Reshaping an antibody against a DUF6922 protein

The target is a DUF6922 domain-containing protein from the Parcubacteria group, possibly just one domain of it: MKRLPEIFRSILWSYDFEKCDPKTMKNTIITNTIAYGDLDHWRWIKSFYGVSEVQKTLNNISVSAIRPSAIKLANIMFKS

Its site consisted of short helical stretches and adjoining loops. The starting binder was an antibody Fv, numbered sequentially along each chain: VH: QVQLQQSRAELARPGASVKMSCKASGYTFTYSVIQWVKQRPGQALEWIGYIMVLRGYTKNNQKFKDKATLTADKSSSTAYMQLSSLTSDDSAVYYCARLRSRDGYWGQGTTLTVSS VL: DIVLTQSPAILSVTPGDSVSLSCRASQSVESRLHWYQQRSHESPRLLITYATNRYSGIPSRFSGNGSGTDFTLNINSVETEDFGMYFCQQWYSDSLTFGGGTKLEIK

Structure prediction before any mutation:
């Protein structure tokens, strides 16, 4: 059974965490990880989704609310 | 059982600072977000800000950005709020809370009285 | 920030009356809207989570409905212990907000 690690609970504050499914919530989990997460969250999404899927989501994000340094770091970390 | 035990009532002079505590008990302080809320007598609840305990990330209501400083100590399962440059407008009850989509636990409140 | 507007500000009723309290959000919060009761000199008590889910230990006379921007808390047959303040609360965005409250008072 694939379960989100507890570290994600705080960055998914508006969701019922026990019902979060990483397969169906990929875009939300990646977006909130980039916006609010730390390196442990970033490592997990890299491992679980793979670089290609994370980068695809990053390219589709219109993220005026996400700090520019986080976007820059994410683009560096998830290049292939 | 989740409980939030807040520190005792505070009496302070204008211009001083106070630091209040909120001790959590239960299983998962590290992955919690602790909210701080102000309530003047007979008034609505005002959100002060929160701290995401794991990394110490904070977000404050703009109104309180220079007034309130939020910290946490994972080893003691305690969140803190420091209020600076106190005025009579800071006299209120202050709550800590753990608010999630399926539950919400509130401390008993800490009363701050600022008088000259 | 998402503004929550509660109405009415004051609701004067006799025990046994049934009432509805309104909370309107300035933008959609989907179902991520919660209701709290606060009696005098007490901390808030959670009544309803996720717009409609009665919290554990809350009497069945309390119910919630709504989604998006318009939410209602219903109290069927108000009892004397129900008088006090009622707040809606959201944390859909990364800034938490409360409604201004509705005071339920005895007529």
């Amino acid at each position: 059974m694939k379960r989100l690690p507890e570290i994600f609970r705080s960055i998914l504050w508006s969701y019922d965490f026990e019902k979060c499914d990483p397969k169906t919530m990929k875009n939300t989990i990646i977006t909130n990880t980039i916006a609010y997460g730390d390196l442990d969250h970033w490592r997990w999404i890299k491992s679980f989704y793979g670089v290609s899927e994370v980068q695809k989501t990053l390219n589709n994000i219109s993220v005026s609310a996400i700090r520019p340094s986080a976007i820059k770091l994410a683009n560096i970390m998830f290049k292939s | 059982q989740v409980q939030l035990q807040q520190s005792r009532a505070e009496l302070a002079r204008p211009g001083a600072s106070v630091k209040m505590s909120c001790k959590a008990s239960g299983y998962t302080f590290t992955y919690s977000v602790i909210q701080w809320v102000k309530q003047r007598p007979g008034q609505a609840l005002e959100w002060i800000g929160y701290i995401m305990v794991l990394r110490g990330y904070t977000k404050n209501n703009q109104k309180f950005k220079d007034k309130a400083t939020l910290t946490a100590d994972k080893s003691s399962s305690t969140a803190y709020m420091q209020l600076s440059s106190l005025t009579s407008d800071d006299s209120a009850v202050y709550y800590c809370a753990r608010l999630r989509s399926r539950d919400g636990y509130w401390g008993q409140g800490t009363t701050l009285t600022v008088s000259s | 920030d998402i503004v929550l507007t509660q109405s009415p500000a004051i609701l004067s009723v006799t025990p046994g009356d049934s009432v509805s309290l309104s909370c309107r959000a300035s933008q959609s919060v989907e179902s991520r809207l919660h209701w709290y009761q606060q009696r005098s000199h007490e901390s808030p008590r959670l009544l309803i989570t996720y717009a409609t889910n009665r919290y554990s230990g809350i009497p069945s006379r309390f119910s919630g409905n709504g989604s998006g921007t318009d939410f209602t808390l219903n109290i069927n047959s108000v009892e004397t212990e129900d008088f006090g303040m009622y707040f809606c609360q959201q944390w859909y965005s990364d800034s938490l907000t409360f409604g201004g409250g509705t005071k339920l008072e005895i007529k």

The site spanned roughly target Glu6 to Lys19, with a second patch around Tyr36 and Arg67. All structures and outcomes here were computed, not measured, and remain unverified. Each variant was compared with its parent, the best design so far.

The first variant combined heavy-chain Y31W and R55Y with light-chain Y92R. The old residues lay, respectively, against target Glu6 and Ile7, against Asp38, and faintly against Trp13 and Ser14. Engagement with the target likely faded. The variant could not be placed reliably, leaving the cause open.

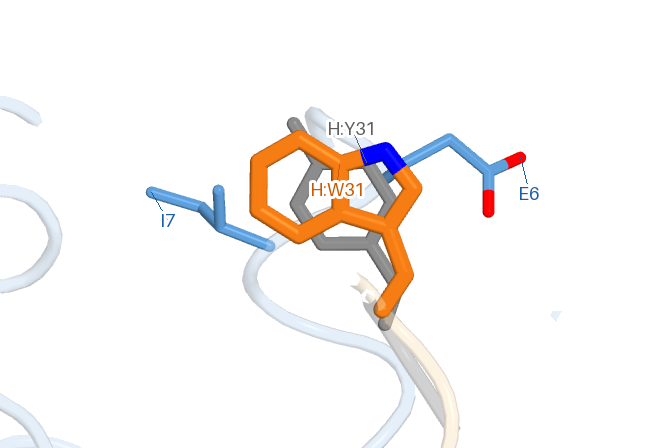
Heavy-chain Y31W overlaid on the parent's pose, with the old side chain gray, the new one orange, and target Glu6 and Ile7 blue. These views use one predicted model apiece and draw its polar contacts as dashes; some don't hold up in repeat predictions, and the text doesn't count them.

Next came heavy-chain R100Q, replacing a CDR-H3 arginine that pressed against target Arg9. Predicted binding was greatly enhanced, and this became the parent. Gln100 rested on target Trp13, while neighboring heavy-chain Ser101 traded a hydrogen bond to the target's Asp16 backbone for bonds to the Trp13 and Phe17 backbone. Removing repulsion between two positive charges probably let the loop settle.

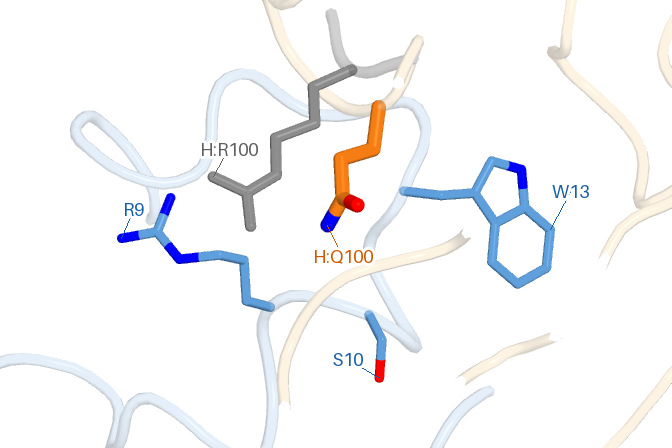
Heavy-chain R100Q with target Arg9, Ser10 and Trp13.

Heavy-chain Y31S and Y57F were then joined with light-chain W91I. Tyr31 touched target Glu6 and Ile7, Tyr57 touched Tyr36, and Trp91 lay against Trp13 and hydrogen-bonded to it through its own backbone. The variant was predicted to come out level with the parent. Ser31 only grazed the target and Ile91 lost the hydrogen bond, but heavy-chain Val33, Gln35 and Tyr50 closed around target Trp13, perhaps compensating.

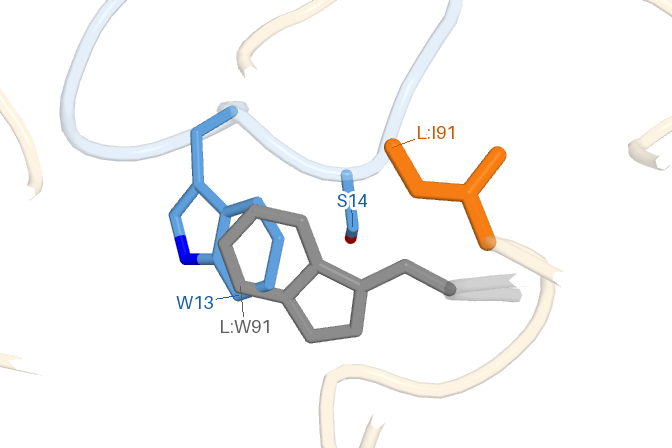
Light-chain W91I with target Trp13 and Ser14, the parent overlaid on the variant's pose.

Heavy-chain S101L came with light-chain R32S and D94W. Ser101 hydrogen-bonded to the target backbone, Arg32 to Ser14 and Tyr15, and Asp94 to Tyr36. Engagement likely fell sharply. No dependable pose emerged, though losing several polar anchors together was a plausible cause.

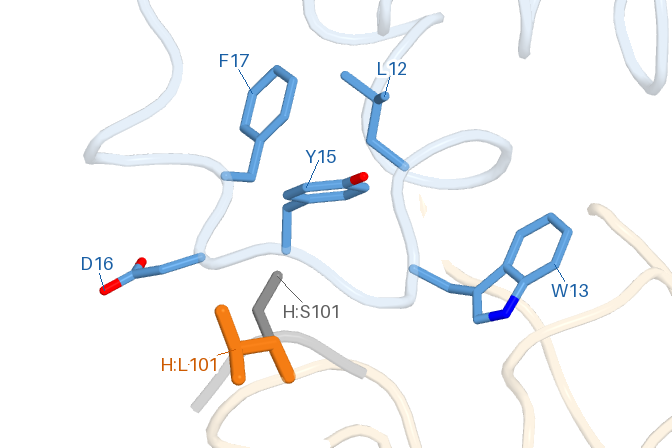
Heavy-chain S101L with target Leu12, Trp13, Tyr15, Asp16 and Phe17.

Heavy-chain Y57F was examined alone, removing the hydroxyl from a CDR-H2 ring that leaned on target Tyr36. Modelled binding was diminished. The ring contact survived, but heavy-chain Met52 and Gln100 left target Trp13, and heavy-chain Arg55 neared the like-charged target Arg67. Why a hydroxyl caused these shifts was unclear.

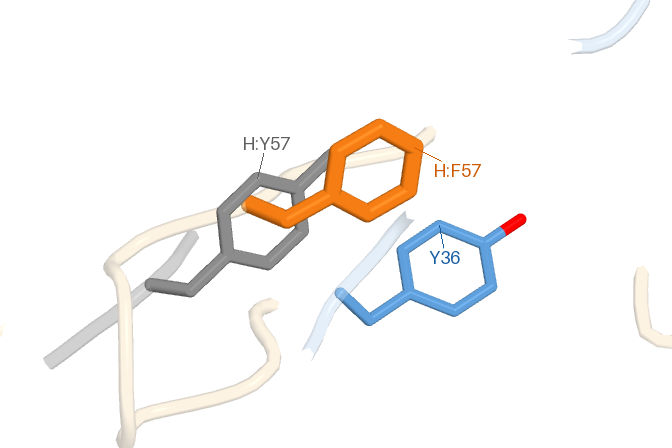
Heavy-chain Y57F beside target Tyr36.

Light-chain R32S alone shortened the CDR-L1 arginine that lay along and hydrogen-bonded to target Ser14 and Tyr15. It was expected to fall behind the parent. Serine kept a bond to the Ser14 backbone but lost Tyr15, suggesting that arginine's reach mattered.

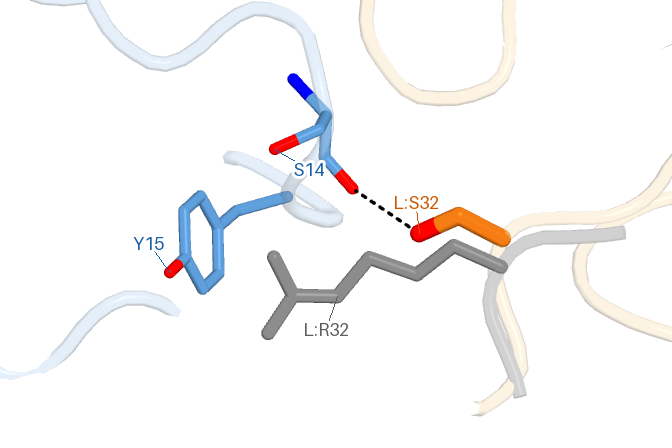
Light-chain R32S with target Ser14 and Tyr15.

Heavy-chain V33S and Y57F accompanied light-chain Y50I. Val33 touched target Ser10, Tyr57 touched Tyr36, and Tyr50 covered Ser14 and Asp16, bonding to their backbone. Engagement likely weakened greatly. With the pose uncertain, lost packing from the smaller side chains was only a guess.

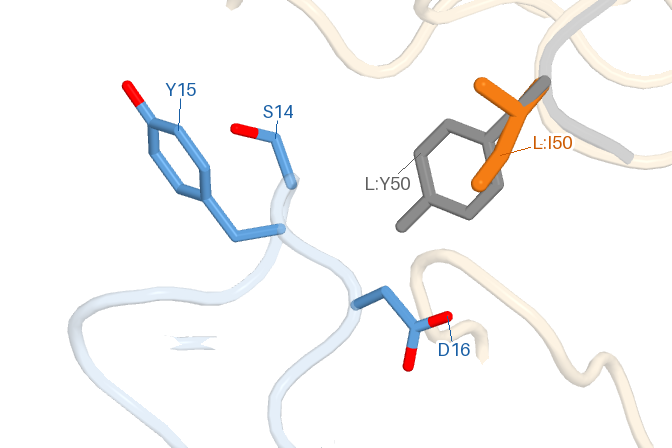
Light-chain Y50I overlaid on the parent's pose, with target Ser14, Tyr15 and Asp16.

Another variant combined heavy-chain Y31S with light-chain Y50F and W91I, changing the residues against target Glu6 and Ile7, Ser14 and Asp16, and Trp13, respectively. Predicted binding was enhanced, and all three swaps were carried forward. Phe50 gave up its hydrogen bonds but spread across target Ser14, Tyr15 and Asp16, and Ile91 touched Ser14. Heavy-chain Val33 and Tyr50 met target Trp13, while Met52 moved to target Ile11. Better nonpolar fit may explain the gain, though no swap was isolated.

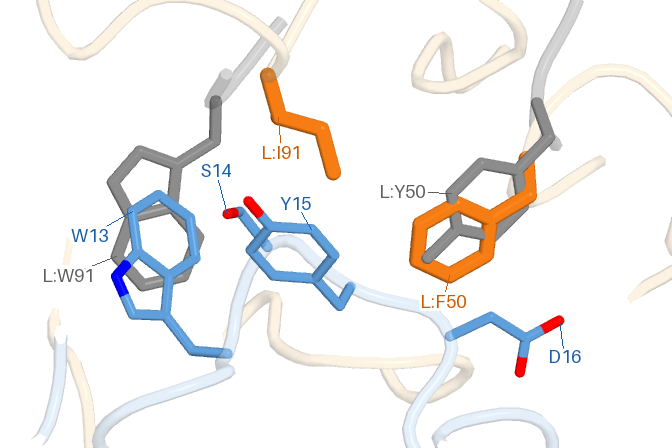
Light-chain Y50F and W91I with target Trp13 through Asp16.

Heavy-chain Y57F was tried on this new parent, where Tyr57 still leaned on target Tyr36. It was predicted to come out level. Phenylalanine kept the contact, so the hydroxyl seemed dispensable in this background.

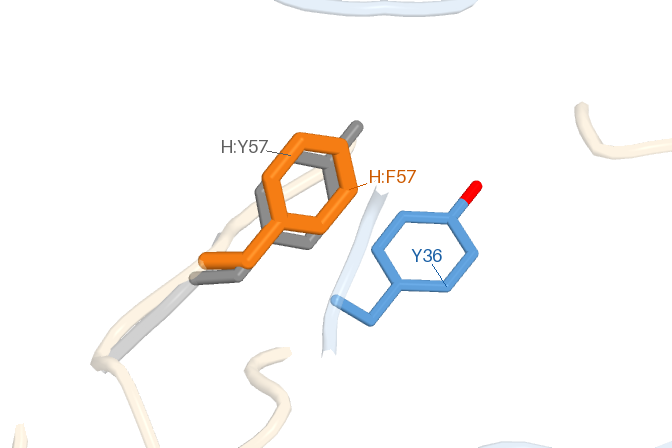
Heavy-chain Y57F beside target Tyr36.

Heavy-chain Y57F, at that same Tyr36 contact, was then combined with heavy-chain V53L and G104I, at positions with no lasting target contact. Engagement likely intensified, and this became the parent. Phe57 now also reached target Arg67. Heavy-chain Leu54 met target Ser10, Leu99 met Trp13, and Gln100 bonded to the Arg9 backbone. Leu53 and Ile104 stayed off the target, so any contribution was presumably indirect, through loop shape.

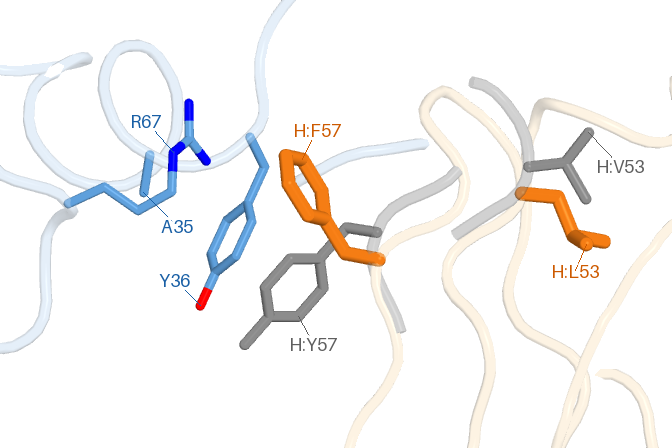
Heavy-chain Y57F and V53L with target Ala35, Tyr36 and Arg67.

Heavy-chain Q100Y and R102E came with light-chain F50R. Gln100 held target Arg9, Arg102 formed salt bridges with Asp16 and Glu18 near Lys19, and Phe50 covered Ser14 through Asp16. Modelled binding was greatly diminished. No reliable pose was found, but putting glutamate opposite two acids was one likely liability.

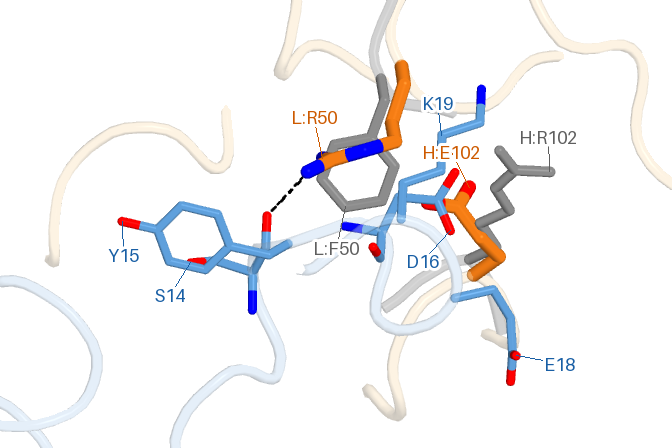
Light-chain F50R and heavy-chain R102E with target Ser14, Tyr15, Asp16, Glu18 and Lys19.

Heavy-chain L53V and I104D, both off the target, were combined with light-chain I91W, where isoleucine touched target Ser14. The variant was expected to fall far behind the parent. Its placement was uncertain. Two swaps merely restored starting residues, which cast suspicion on the new charge at 104 without proving it responsible.

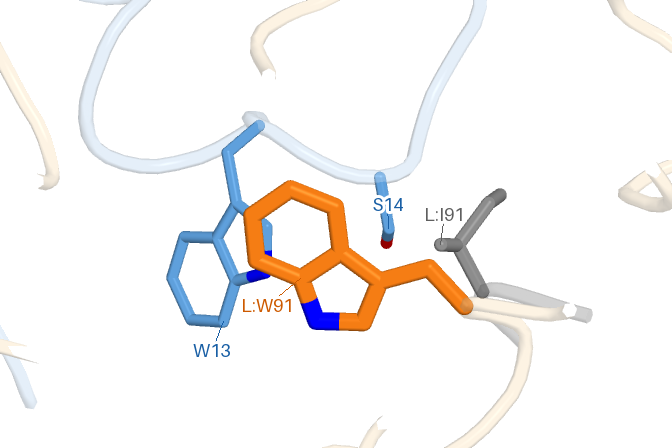
Light-chain I91W with target Trp13 and Ser14.

Heavy-chain R55T and L99I joined light-chain D94F. Arg55 bonded to the target's Gly37 backbone, Leu99 touched Trp13, and Asp94 grazed Tyr36. Engagement likely dropped steeply. Ile99 kept its contact and Phe94 reached target Tyr36 and Ala65, but Thr55 lost the hydrogen bond. Heavy-chain Phe57 also left target Arg67, and Arg102 left Glu18. The added packing apparently could not offset these losses.

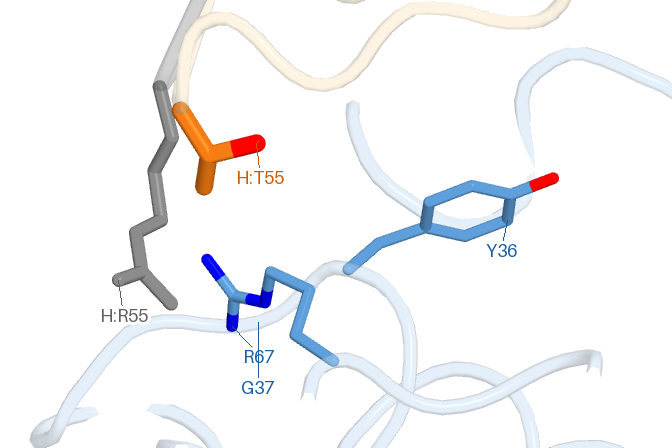
Heavy-chain R55T with target Tyr36, Gly37 and Arg67.

Heavy-chain S101F alone replaced the serine bonded to the backbone of target Trp13, Tyr15 and Phe17. Predicted binding was diminished. Phenylalanine kept the main-chain bond to Trp13 and lay against Tyr15 and Asp16, but lost the other two bonds. As the earlier leucine variant had hinted, this position probably needed a small hydroxyl more than hydrophobic bulk.

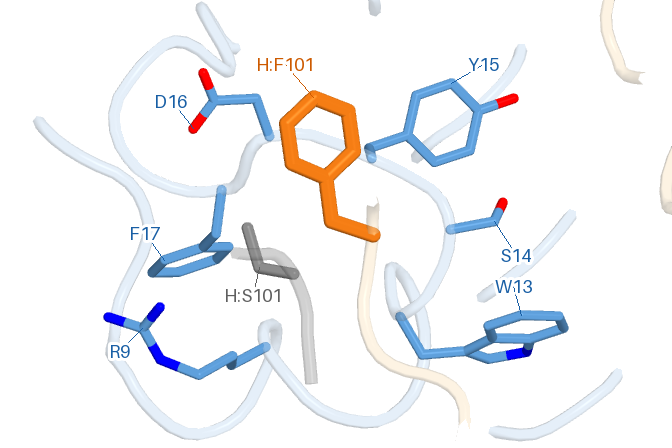
Heavy-chain S101F with target Arg9 and Trp13 through Phe17.

Heavy-chain Y50R, R55K and Q100K changed the residues touching target Trp13, Gly37 and Arg9, respectively. The variant was predicted to trail the parent. Lys55 preserved the Gly37 bond, but Arg50 only brushed Trp13, and Lys100 lost its backbone bond while returning positive charge beside Arg9. Either of those two changes could have hurt.

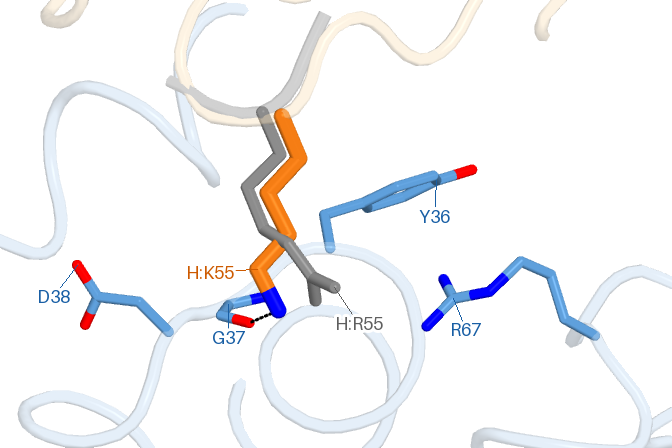
Heavy-chain R55K with target Tyr36, Gly37, Asp38 and Arg67.

Light-chain D94N neutralized a CDR-L3 residue that only skimmed target Tyr36. Engagement likely remained steady, and the parent was kept. Asparagine was equally peripheral, suggesting that this charge mattered little. The salt bridge between heavy-chain Arg102 and target Glu18 disappeared without evident cost.

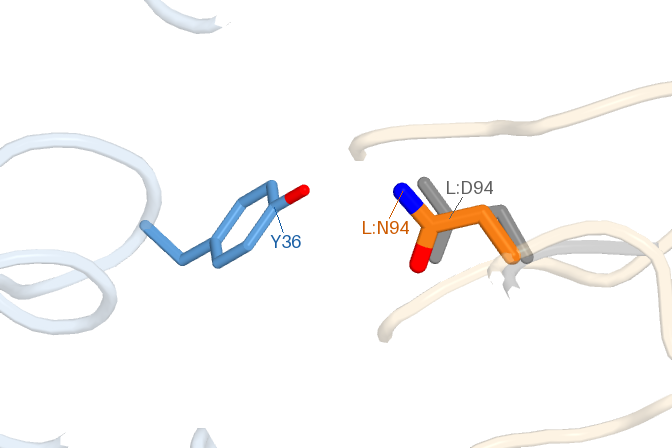
Light-chain D94N beside target Tyr36.

Heavy-chain V33L and F57W came with light-chain R32V. Val33 touched target Trp13, Phe57 touched Tyr36 and Arg67, and Arg32 held Ser14 and Tyr15. Modelled binding was greatly diminished. The pose was unresolved, but valine could not supply arginine's side-chain hydrogen bonds, and the larger residues may have crowded the interface.

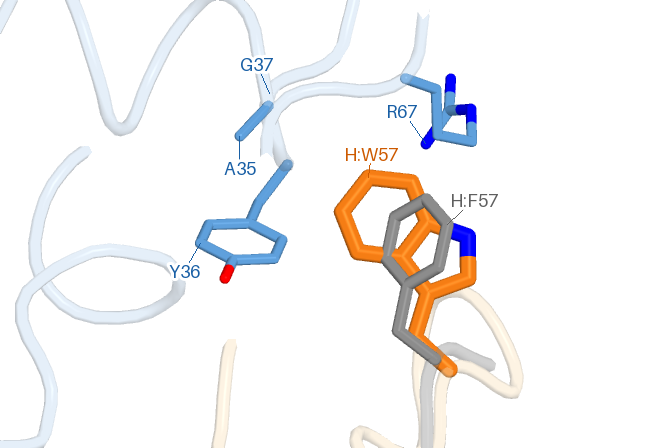
Heavy-chain F57W overlaid on the parent's pose, with target Ala35, Tyr36, Gly37 and Arg67.

The best design carried heavy-chain Y31S, V53L, Y57F, R100Q and G104I with light-chain Y50F and W91I: VH: QVQLQQSRAELARPGASVKMSCKASGYTFTSSVIQWVKQRPGQALEWIGYIMLLRGFTKNNQKFKDKATLTADKSSSTAYMQLSSLTSDDSAVYYCARLQSRDIYWGQGTTLTVSS VL: DIVLTQSPAILSVTPGDSVSLSCRASQSVESRLHWYQQRSHESPRLLITFATNRYSGIPSRFSGNGSGTDFTLNINSVETEDFGMYFCQQIYSDSLTFGGGTKLEIK

It was predicted to bind far better than the start, with moderate confidence in its interface.

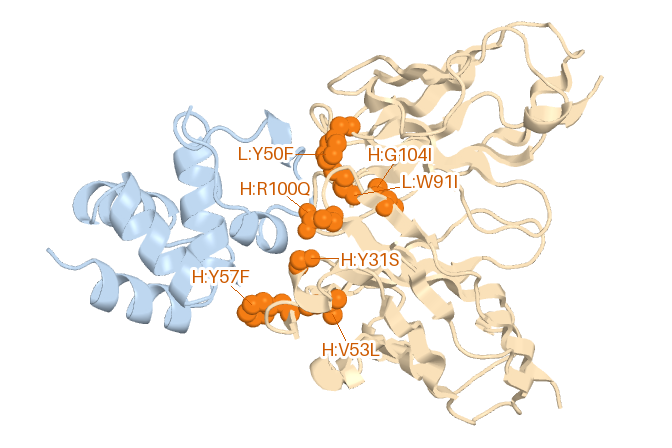
The final complex, with the target pale blue, the binder pale orange, and side chains that differ from the start as orange spheres.

Overall, the predictions favored surrounding target Trp13 with nonpolar and aromatic side chains, here heavy-chain Val33, Tyr50 and Leu99 and light-chain Leu96, and hydrogen-bonding to the nearby target backbone. That called for a small hydroxyl at heavy-chain 101, a long donor at light-chain 32 and, most clearly, neutral glutamine at heavy-chain 100 beside target Arg9.

With less direct evidence, they favored a ring at light-chain 50 over target Ser14 through Asp16, a positive charge at heavy-chain 102 facing Asp16, a long donor at heavy-chain 55 for Gly37, and a ring at heavy-chain 57 against Tyr36. They argued against positive charge beside target Arg9, shortening light-chain Arg32, and trading the hydrogen bonds of heavy-chain Ser101 for bulk.